Minibinder against the Leviviricetes coat protein: substitutions one mutant at a time

The target is the coat protein from Leviviricetes.
Target sequence: MALGNTLTITLDGSGGTAKVLNLIDDGNYSSEYFLPGTTSNFRAKVRHSKESAKAGAIQYIRHNVEFTEEVFADGATPAFIRQAYFVIRHKEGDVEASVTDLGEALSFFMTDTTLTKLFGWES
Starting minibinder: GLSPEEVVELFKNLPDEKVEELAKEVAKDKGISVEKAKEYAFKGRERARKDPDFKRDTEWNVFMWNREYGPSLEDQLFAVANFPVNEEEMYNQ
All structures here are computer models, and every verdict on binding is inferred from those models, not measured at the bench.

1. The first mutant carries two substitutions on the binder's helix 5, F78W and F83Y. The template, meaning the best design so far, is simply the starting design here. Predicted affinity class for F78W + F83Y: unaltered. The template stays. F78 only grazes the target's A53, and W78 does little more, touching S52 and A53 lightly. F83 lies against the target's S49 and K50; Y83 keeps S49, adds an H-bond to it and lets K50 go. Nearby, the binder's N82 loses its packing on S52. Tyrosine is still a large aromatic, which probably explains why so little changes.

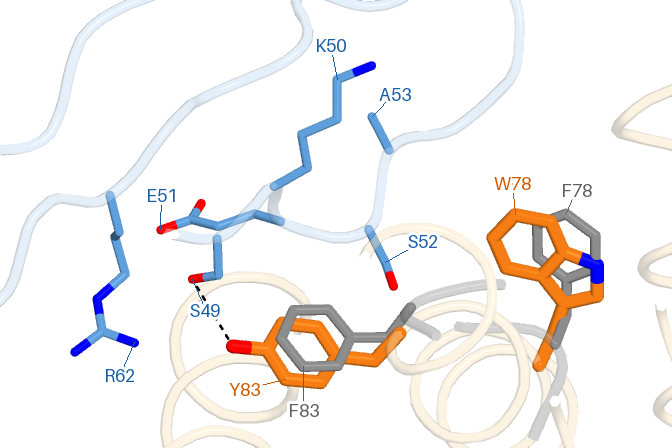
Close-up of F83Y and F78W near the target's S49, K50, S52 and A53, with the old side chains in gray, the new ones in orange and the target's residues in blue. Here and below, any dashes link polar atoms that lie close in one sampled model; the description keeps to bonds found in a majority of the models.

2. The next mutant changes two neighbors on helix 4, R56Y and W60F. Annotation for the pair: affinity-reducing, by a large predicted margin. The template stays. In the template, R56 forms a salt bridge with the target's E66 but also sits near the target's R47, another positive charge. W60 packs on R62. The model gives no trustworthy placement for either new side chain, so the new contacts are unknown. One possible reason is that phenylalanine offers R62 a smaller aromatic surface than tryptophan, but the pair can't be separated here.

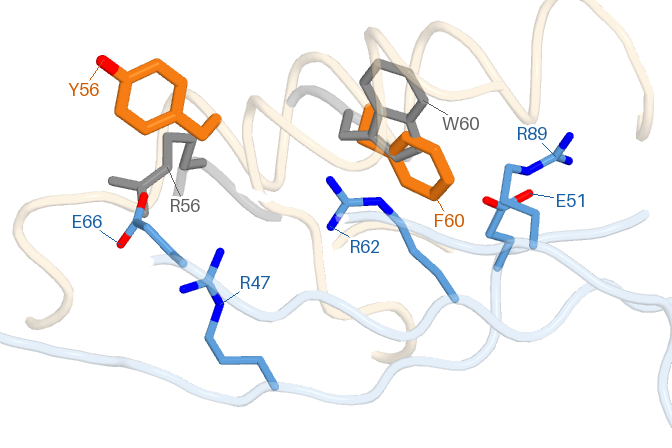
Close-up of R56Y and W60F laid onto the earlier design's pose, with the target's R47, R62 and E66 among the residues drawn.

3. This mutant combines N61R on helix 4 with F83H on helix 5. Introducing N61R + F83H is predicted to lower binding to the target, and by a lot. The template stays. N61 is a compact polar residue whose side chain H-bonds to S52 of the target, both to its side chain and to its backbone. F83 packs on S49 and K50. Neither replacement settles into a reliable position in the model. Arginine is much longer than asparagine and carries a positive charge, so it may not fit where N61 does, though histidine could share the blame.

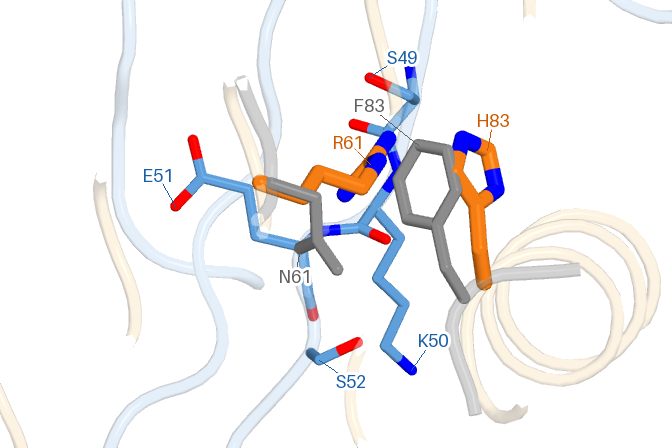
Close-up of F83H and N61R laid onto the earlier design's pose, with the target's S49, K50, E51 and S52.

4. Now two helix 5 aromatics are replaced together, F83V and Y91R. Predicted affinity class for F83V + Y91R: compromised. The template stays. F83 covers the target's S49 and K50, while Y91, near the end of the binder, packs on N28 and Y29. The new side chains can't be placed with confidence. The likely trouble is lost aromatic surface, since valine is small and arginine is charged, but the result doesn't say which substitution costs more.

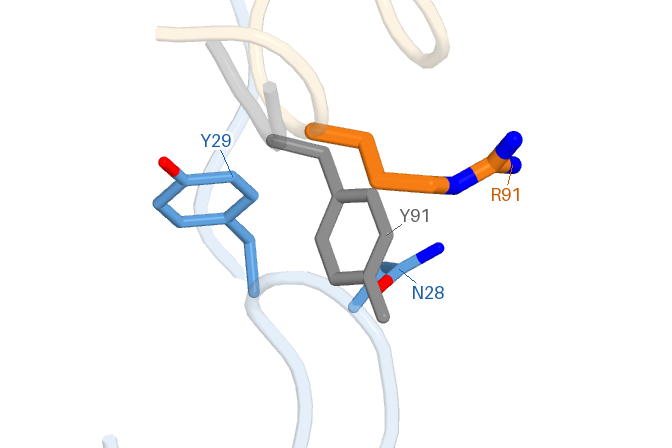
Close-up of Y91R beside the target's N28 and Y29.

5. Two more helix 5 positions change here, A79G and N86S. Annotation for the pair: affinity-reducing, with a large predicted drop. The template stays. A79 contributes an H-bond from its own backbone to the target's S52. N86 uses its side chain to H-bond to the backbone of K50 and E51, and it packs on K50 as well. The model is unsure where both replacements go. Serine is shorter than asparagine and has no amide, so it may fail to replace those H-bonds. Glycine's share remains unknown.

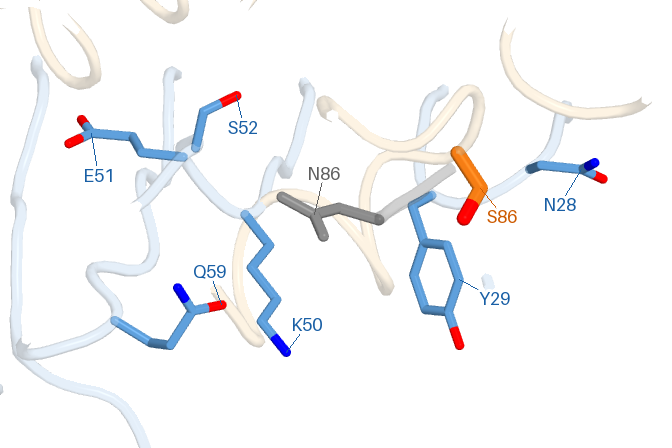
Close-up of N86S laid onto the earlier design's pose, with the target's K50 and E51 among the residues drawn.

6. This mutant has a single substitution, D53E, on helix 4. Introducing D53E is predicted to lower binding to the target. The template stays. D53 packs on the target's K45 and R47 and forms salt bridges with both. Glutamate has the same negative charge, so charge alone doesn't account for the loss. The difference is one extra carbon in the side chain, and the inference is that this spot prefers the shorter acid. E53 has no dependable position in the model, so its contacts can't be compared directly.

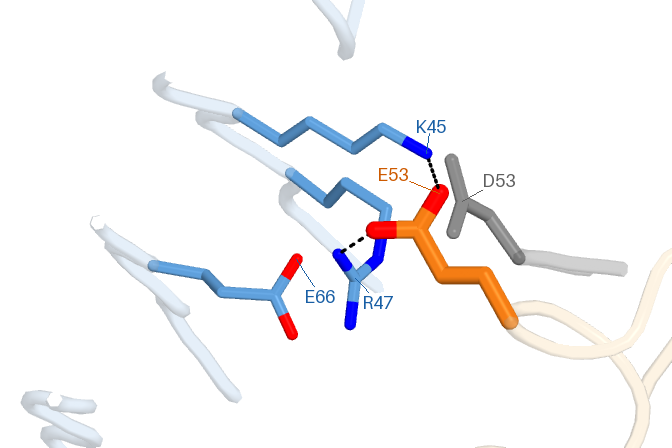
Close-up of D53E with the target's K45, R47 and E66.

7. Another single substitution follows, N82Q on helix 5. Predicted affinity class for N82Q: improved. This mutant becomes the new template. N82 packs on the target's S52 and H-bonds to it. Q82 keeps the packing, but its H-bond now goes to the backbone of A53. Elsewhere, the binder's D29 gains an H-bond to the backbone of A55. Glutamine keeps the amide and adds length, which plausibly helps it reach A53. Because nothing else was changed, the predicted gain belongs to this substitution.

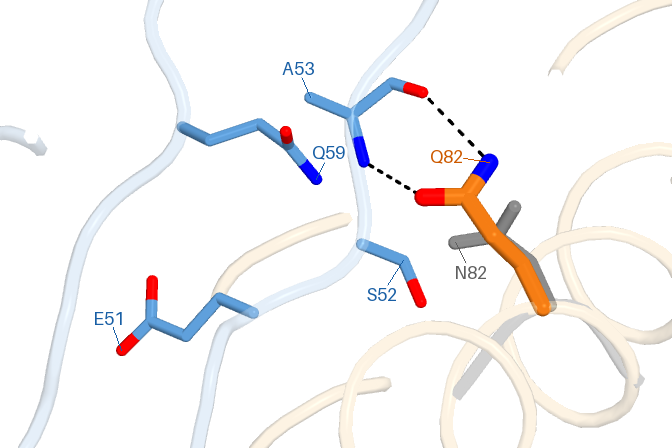
Close-up of N82Q with the target's S52 and A53 among the residues drawn.

8. Back on helix 4, this mutant carries D57P and M64I. Annotation for the pair: affinity-reducing, and the predicted loss is large. The N82Q template stays. D57 holds salt bridges with the target's R47 and R62, and M64 packs on E51 and R89. Neither new residue is modelled with any certainty. Proline has no charge to offer the two arginines, and it also tends to disrupt helices, which is the likeliest problem. The effect of M64I can't be read from this pair.

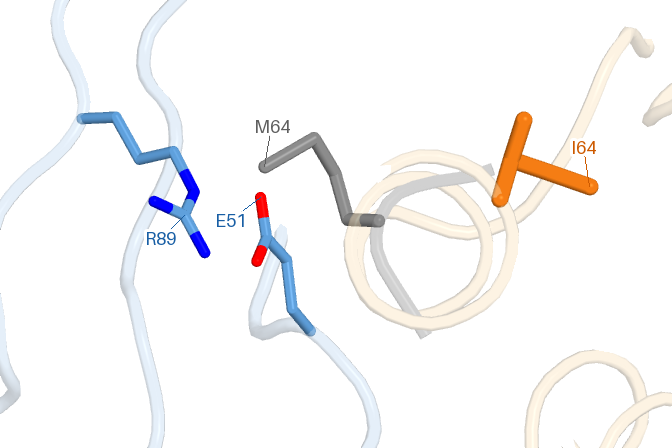
Close-up of M64I laid onto the earlier design's pose, with the target's E51 and R89.

9. Two adjacent acids on helix 5 are substituted here, E87N and E88D. Introducing E87N + E88D is predicted to leave binding to the target intact. The template stays. E87 only skims the target's Y29, whereas N87 packs on S49 and H-bonds to the backbone of K50. Position 88 has no lasting contact with the target before or after. Y69 picks up packing on A57, but N86 loses its H-bond to the backbone of K50. That loss may offset the new contacts at N87.

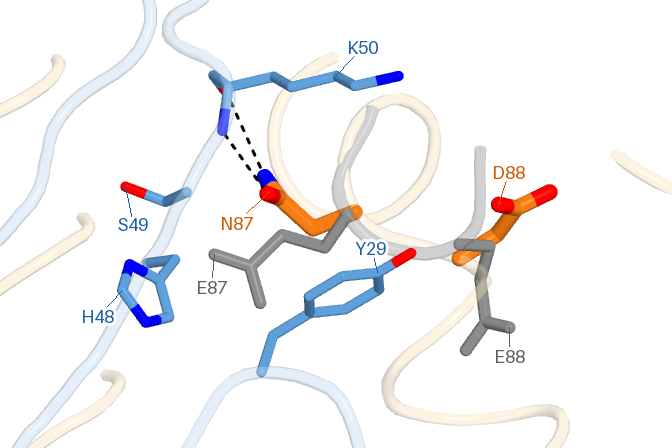
Close-up of E87N and E88D with the target's Y29, S49 and K50 among the residues drawn.

10. This mutant pairs K36E on helix 3 with R56Q on helix 4. Predicted affinity class for K36E + R56Q: improved. Both substitutions go into the new template. Position 36 makes no steady contact with the target either way. At position 56, the arginine's salt bridge with the target's E66 is gone, but so is its positive charge beside R47, and Q56 H-bonds to R47 instead. Relief of that repulsion is a reasonable explanation. N86 also gains an H-bond to Q59, while D29 loses its H-bond to the backbone of A55. K36E may contribute too, though no contact shows how.

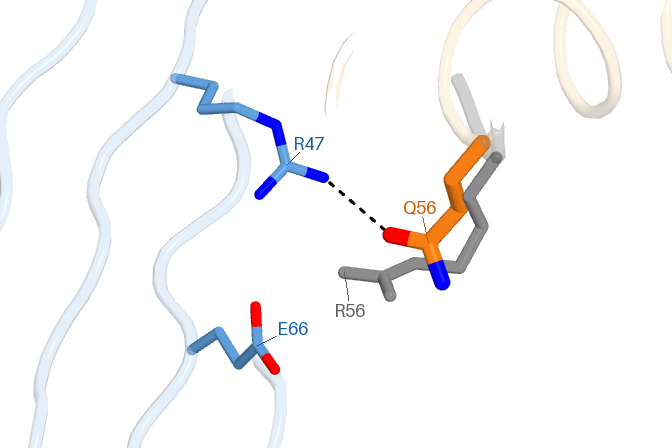
Close-up of R56Q with the target's R47 and E66.

11. Two helix 4 residues change here, N61D and Y69F. Annotation for the pair: affinity-neutral, as predicted. The template stays. D61 keeps both of N61's H-bonds to S52, to the side chain and to the backbone, and also packs on E51 and S52. F69 still packs on the target's A53 and K54 and adds A57, but without a hydroxyl it can't keep Y69's H-bond to the backbone of K54. The contacts gained and lost may roughly cancel.

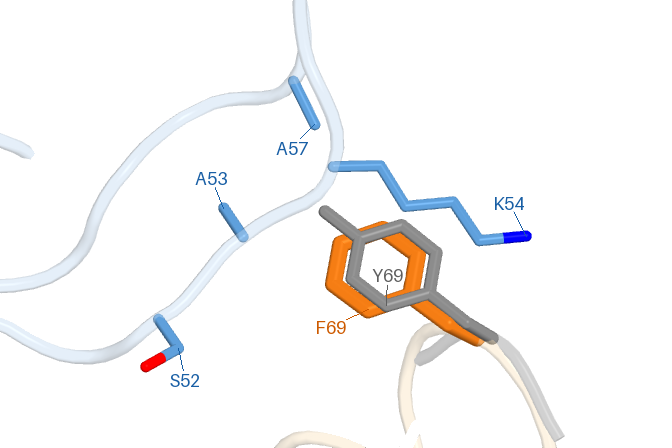
Close-up of Y69F with the target's S52, A53, K54 and A57.

12. Y69 changes again, this time as Y69K, together with E89I on helix 5. Introducing Y69K + E89I is predicted to lower binding to the target severely. The template stays. Y69 packs on A53 and K54 and H-bonds to the backbone of K54, while E89 forms a salt bridge with K50. The model can't settle either replacement. Charge is the plausible culprit: Y69K puts a positive charge near the target's K54, and E89I removes the negative partner of K50. The pair doesn't show which matters more.

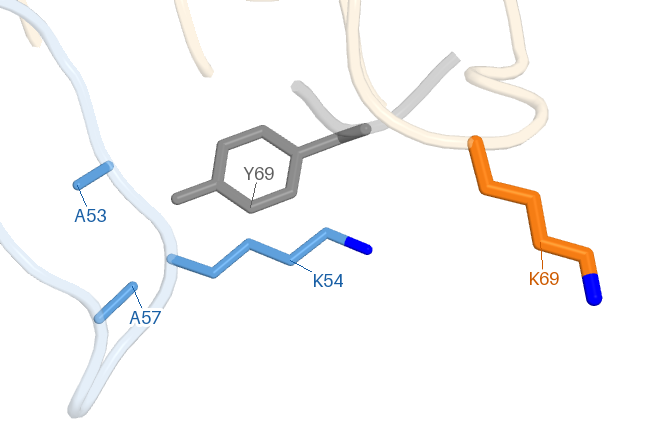
Close-up of Y69K laid onto the earlier design's pose, with the target's A53, K54 and A57.

13. This mutant has F78Y and E87Q, both on helix 5. Predicted affinity class for F78Y + E87Q: improved. Both enter the template. Y78 merely brushes A53, just as F78 does. E87 has no stable contact in this template, while Q87 packs on S49 and H-bonds to the backbone of K50. F83 gains packing on E51 and a backbone H-bond to S52, and D29 now packs on A55. Against that, D75 loses its salt bridge with K54, and N86 its H-bond to the backbone of K50. N87 makes the same contacts in the neutral mutant 9, so they don't fully explain this gain.

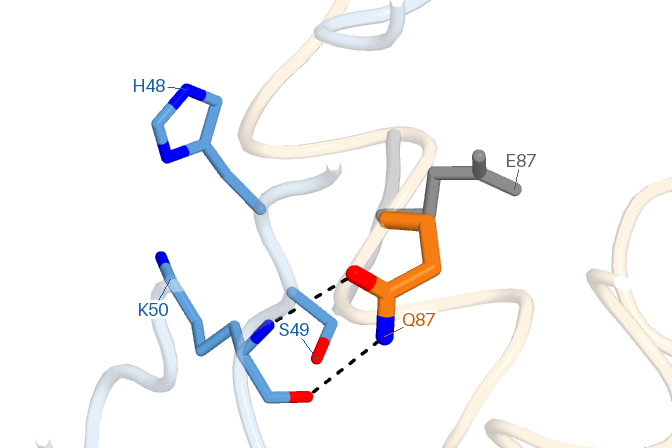
Close-up of E87Q with the target's H48, S49 and K50.

14. Two hydrophobic residues on helix 5 are substituted, F83L and M90Q. Annotation for the pair: affinity-reducing, with a large predicted effect. The template stays. L83 keeps the backbone H-bond to S52 but drops the packing on S49 and E51. M90 packs on Y29, S49 and K50 and has a backbone H-bond to Y29; Q90 keeps only faint touches on K50 and E92 of the target. N86 regains an H-bond to the backbone of K50, and Q87 shifts its own from K50 to the backbone of H48. The lost hydrophobic packing probably outweighs these.

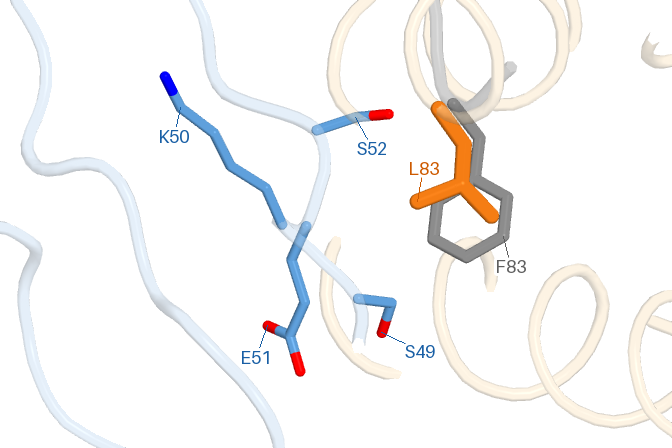
Close-up of F83L with the target's S49, K50, E51 and S52.

15. Next come Q87W and Y91M, again on helix 5. Introducing Q87W + Y91M is predicted to lower binding to the target. The template stays. W87 makes no steady contact, so Q87's packing on S49 and H-bond to the backbone of K50 both vanish. M91 still packs on N28 and Y29. F83 loses E51 and N86 loses its H-bond to Q59, although D75 recovers its salt bridge with K54. Tryptophan's bulk and lack of an amide make it a poor stand-in for glutamine, which may be the main cost.

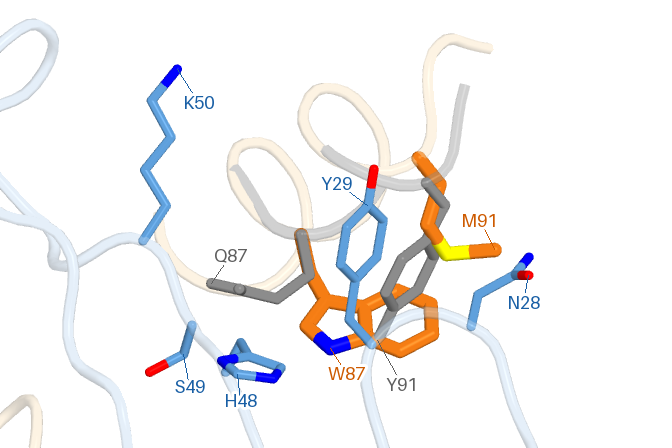
Close-up of Y91M and Q87W with the target's N28, Y29, S49 and K50 among the residues drawn.

16. F83L returns, now with K30F on helix 2. Predicted affinity class for K30F + F83L: compromised. The template stays. F30 packs on the target's Q59, which K30 hardly reaches. L83 again keeps its backbone H-bond to S52 and loses its packing on S49 and E51. M64 lets go of E51, N86 trades its H-bond to Q59 for one to the backbone of K50, and Q87 loses its H-bond there. Q87 and the binder's own R47 now pack on the target's Y29. The smaller, non-aromatic leucine probably contributes to the loss, but K30F could too.

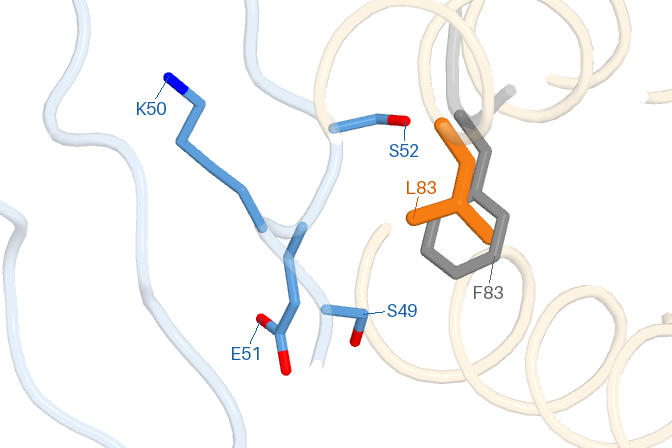
Close-up of F83L with the target's S49, K50, E51 and S52.

17. The last mutant is a single substitution, N86Q on helix 5. Annotation for N86Q: affinity-neutral, as predicted. The template stays. Q86 reproduces every contact of N86: packing on K50, an H-bond to the backbone of E51 and an H-bond to Q59. The binder's K30 does end up near the target's K50, a like charge. Both residues end in an amide, which likely explains the tie.

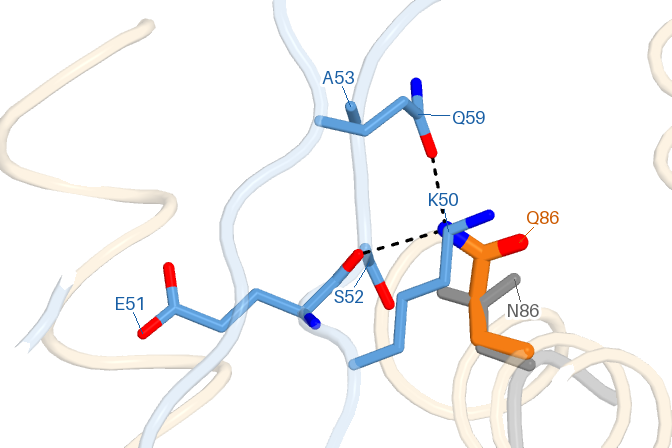
Close-up of N86Q with the target's K50, E51 and Q59 among the residues drawn.

The best design is therefore the template from mutant 13, which carries K36E, R56Q, F78Y, N82Q and E87Q. It is predicted to bind far better than the starting design.
Final minibinder: GLSPEEVVELFKNLPDEKVEELAKEVAKDKGISVEEAKEYAFKGRERARKDPDFKQDTEWNVFMWNREYGPSLEDQLYAVAQFPVNQEEMYNQ

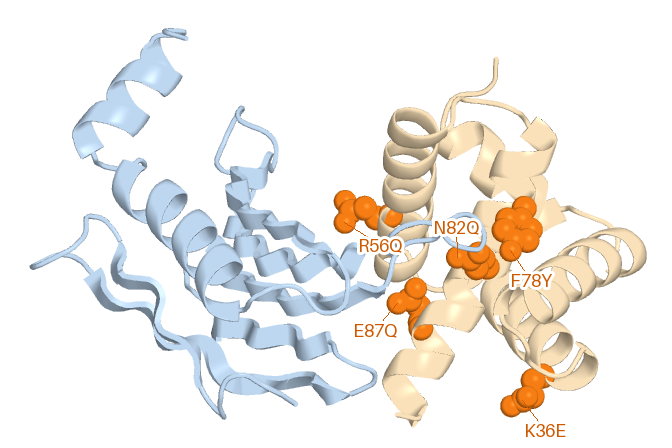
The whole final complex, with the target in pale blue, the binder in pale orange and the side chains that differ from the start as orange spheres.

What does this target want from a binder? The predictions favor two helices with different jobs. Helix 4 faces a positively charged patch, so it needs acids at 53 and 57, where D53 and D57 pair with the target's K45, R47 and R62. Length matters at 53, since glutamate alone does worse. At 56, a neutral polar glutamine looks better than an arginine beside R47, though that gain came together with K36E. W60, M64 and W65 supply packing. W65 was never varied, and the other two were changed only in losing pairs. Position 61 suits a compact side chain that can H-bond to S52, either N or D. Position 69 suits an aromatic, Y or F.

Helix 5 needs amides and hydrophobic surface. Q82 is the clearest gain, because it was tested alone. N and Q are equivalent at 86, and Q87 arrived in a winning pair. Position 83 favors a large aromatic, F or Y; histidine, valine and leucine all appear only in losing pairs. M90 and Y91 pack around Y29 and are best kept, although their replacements were never tested alone.

The things to avoid are extra positive charge facing the target's lysines and arginines, proline within helix 4, and small or poorly matched side chains where F83 and N86 sit. Most of these warnings come from paired substitutions, so they are worth retesting one at a time.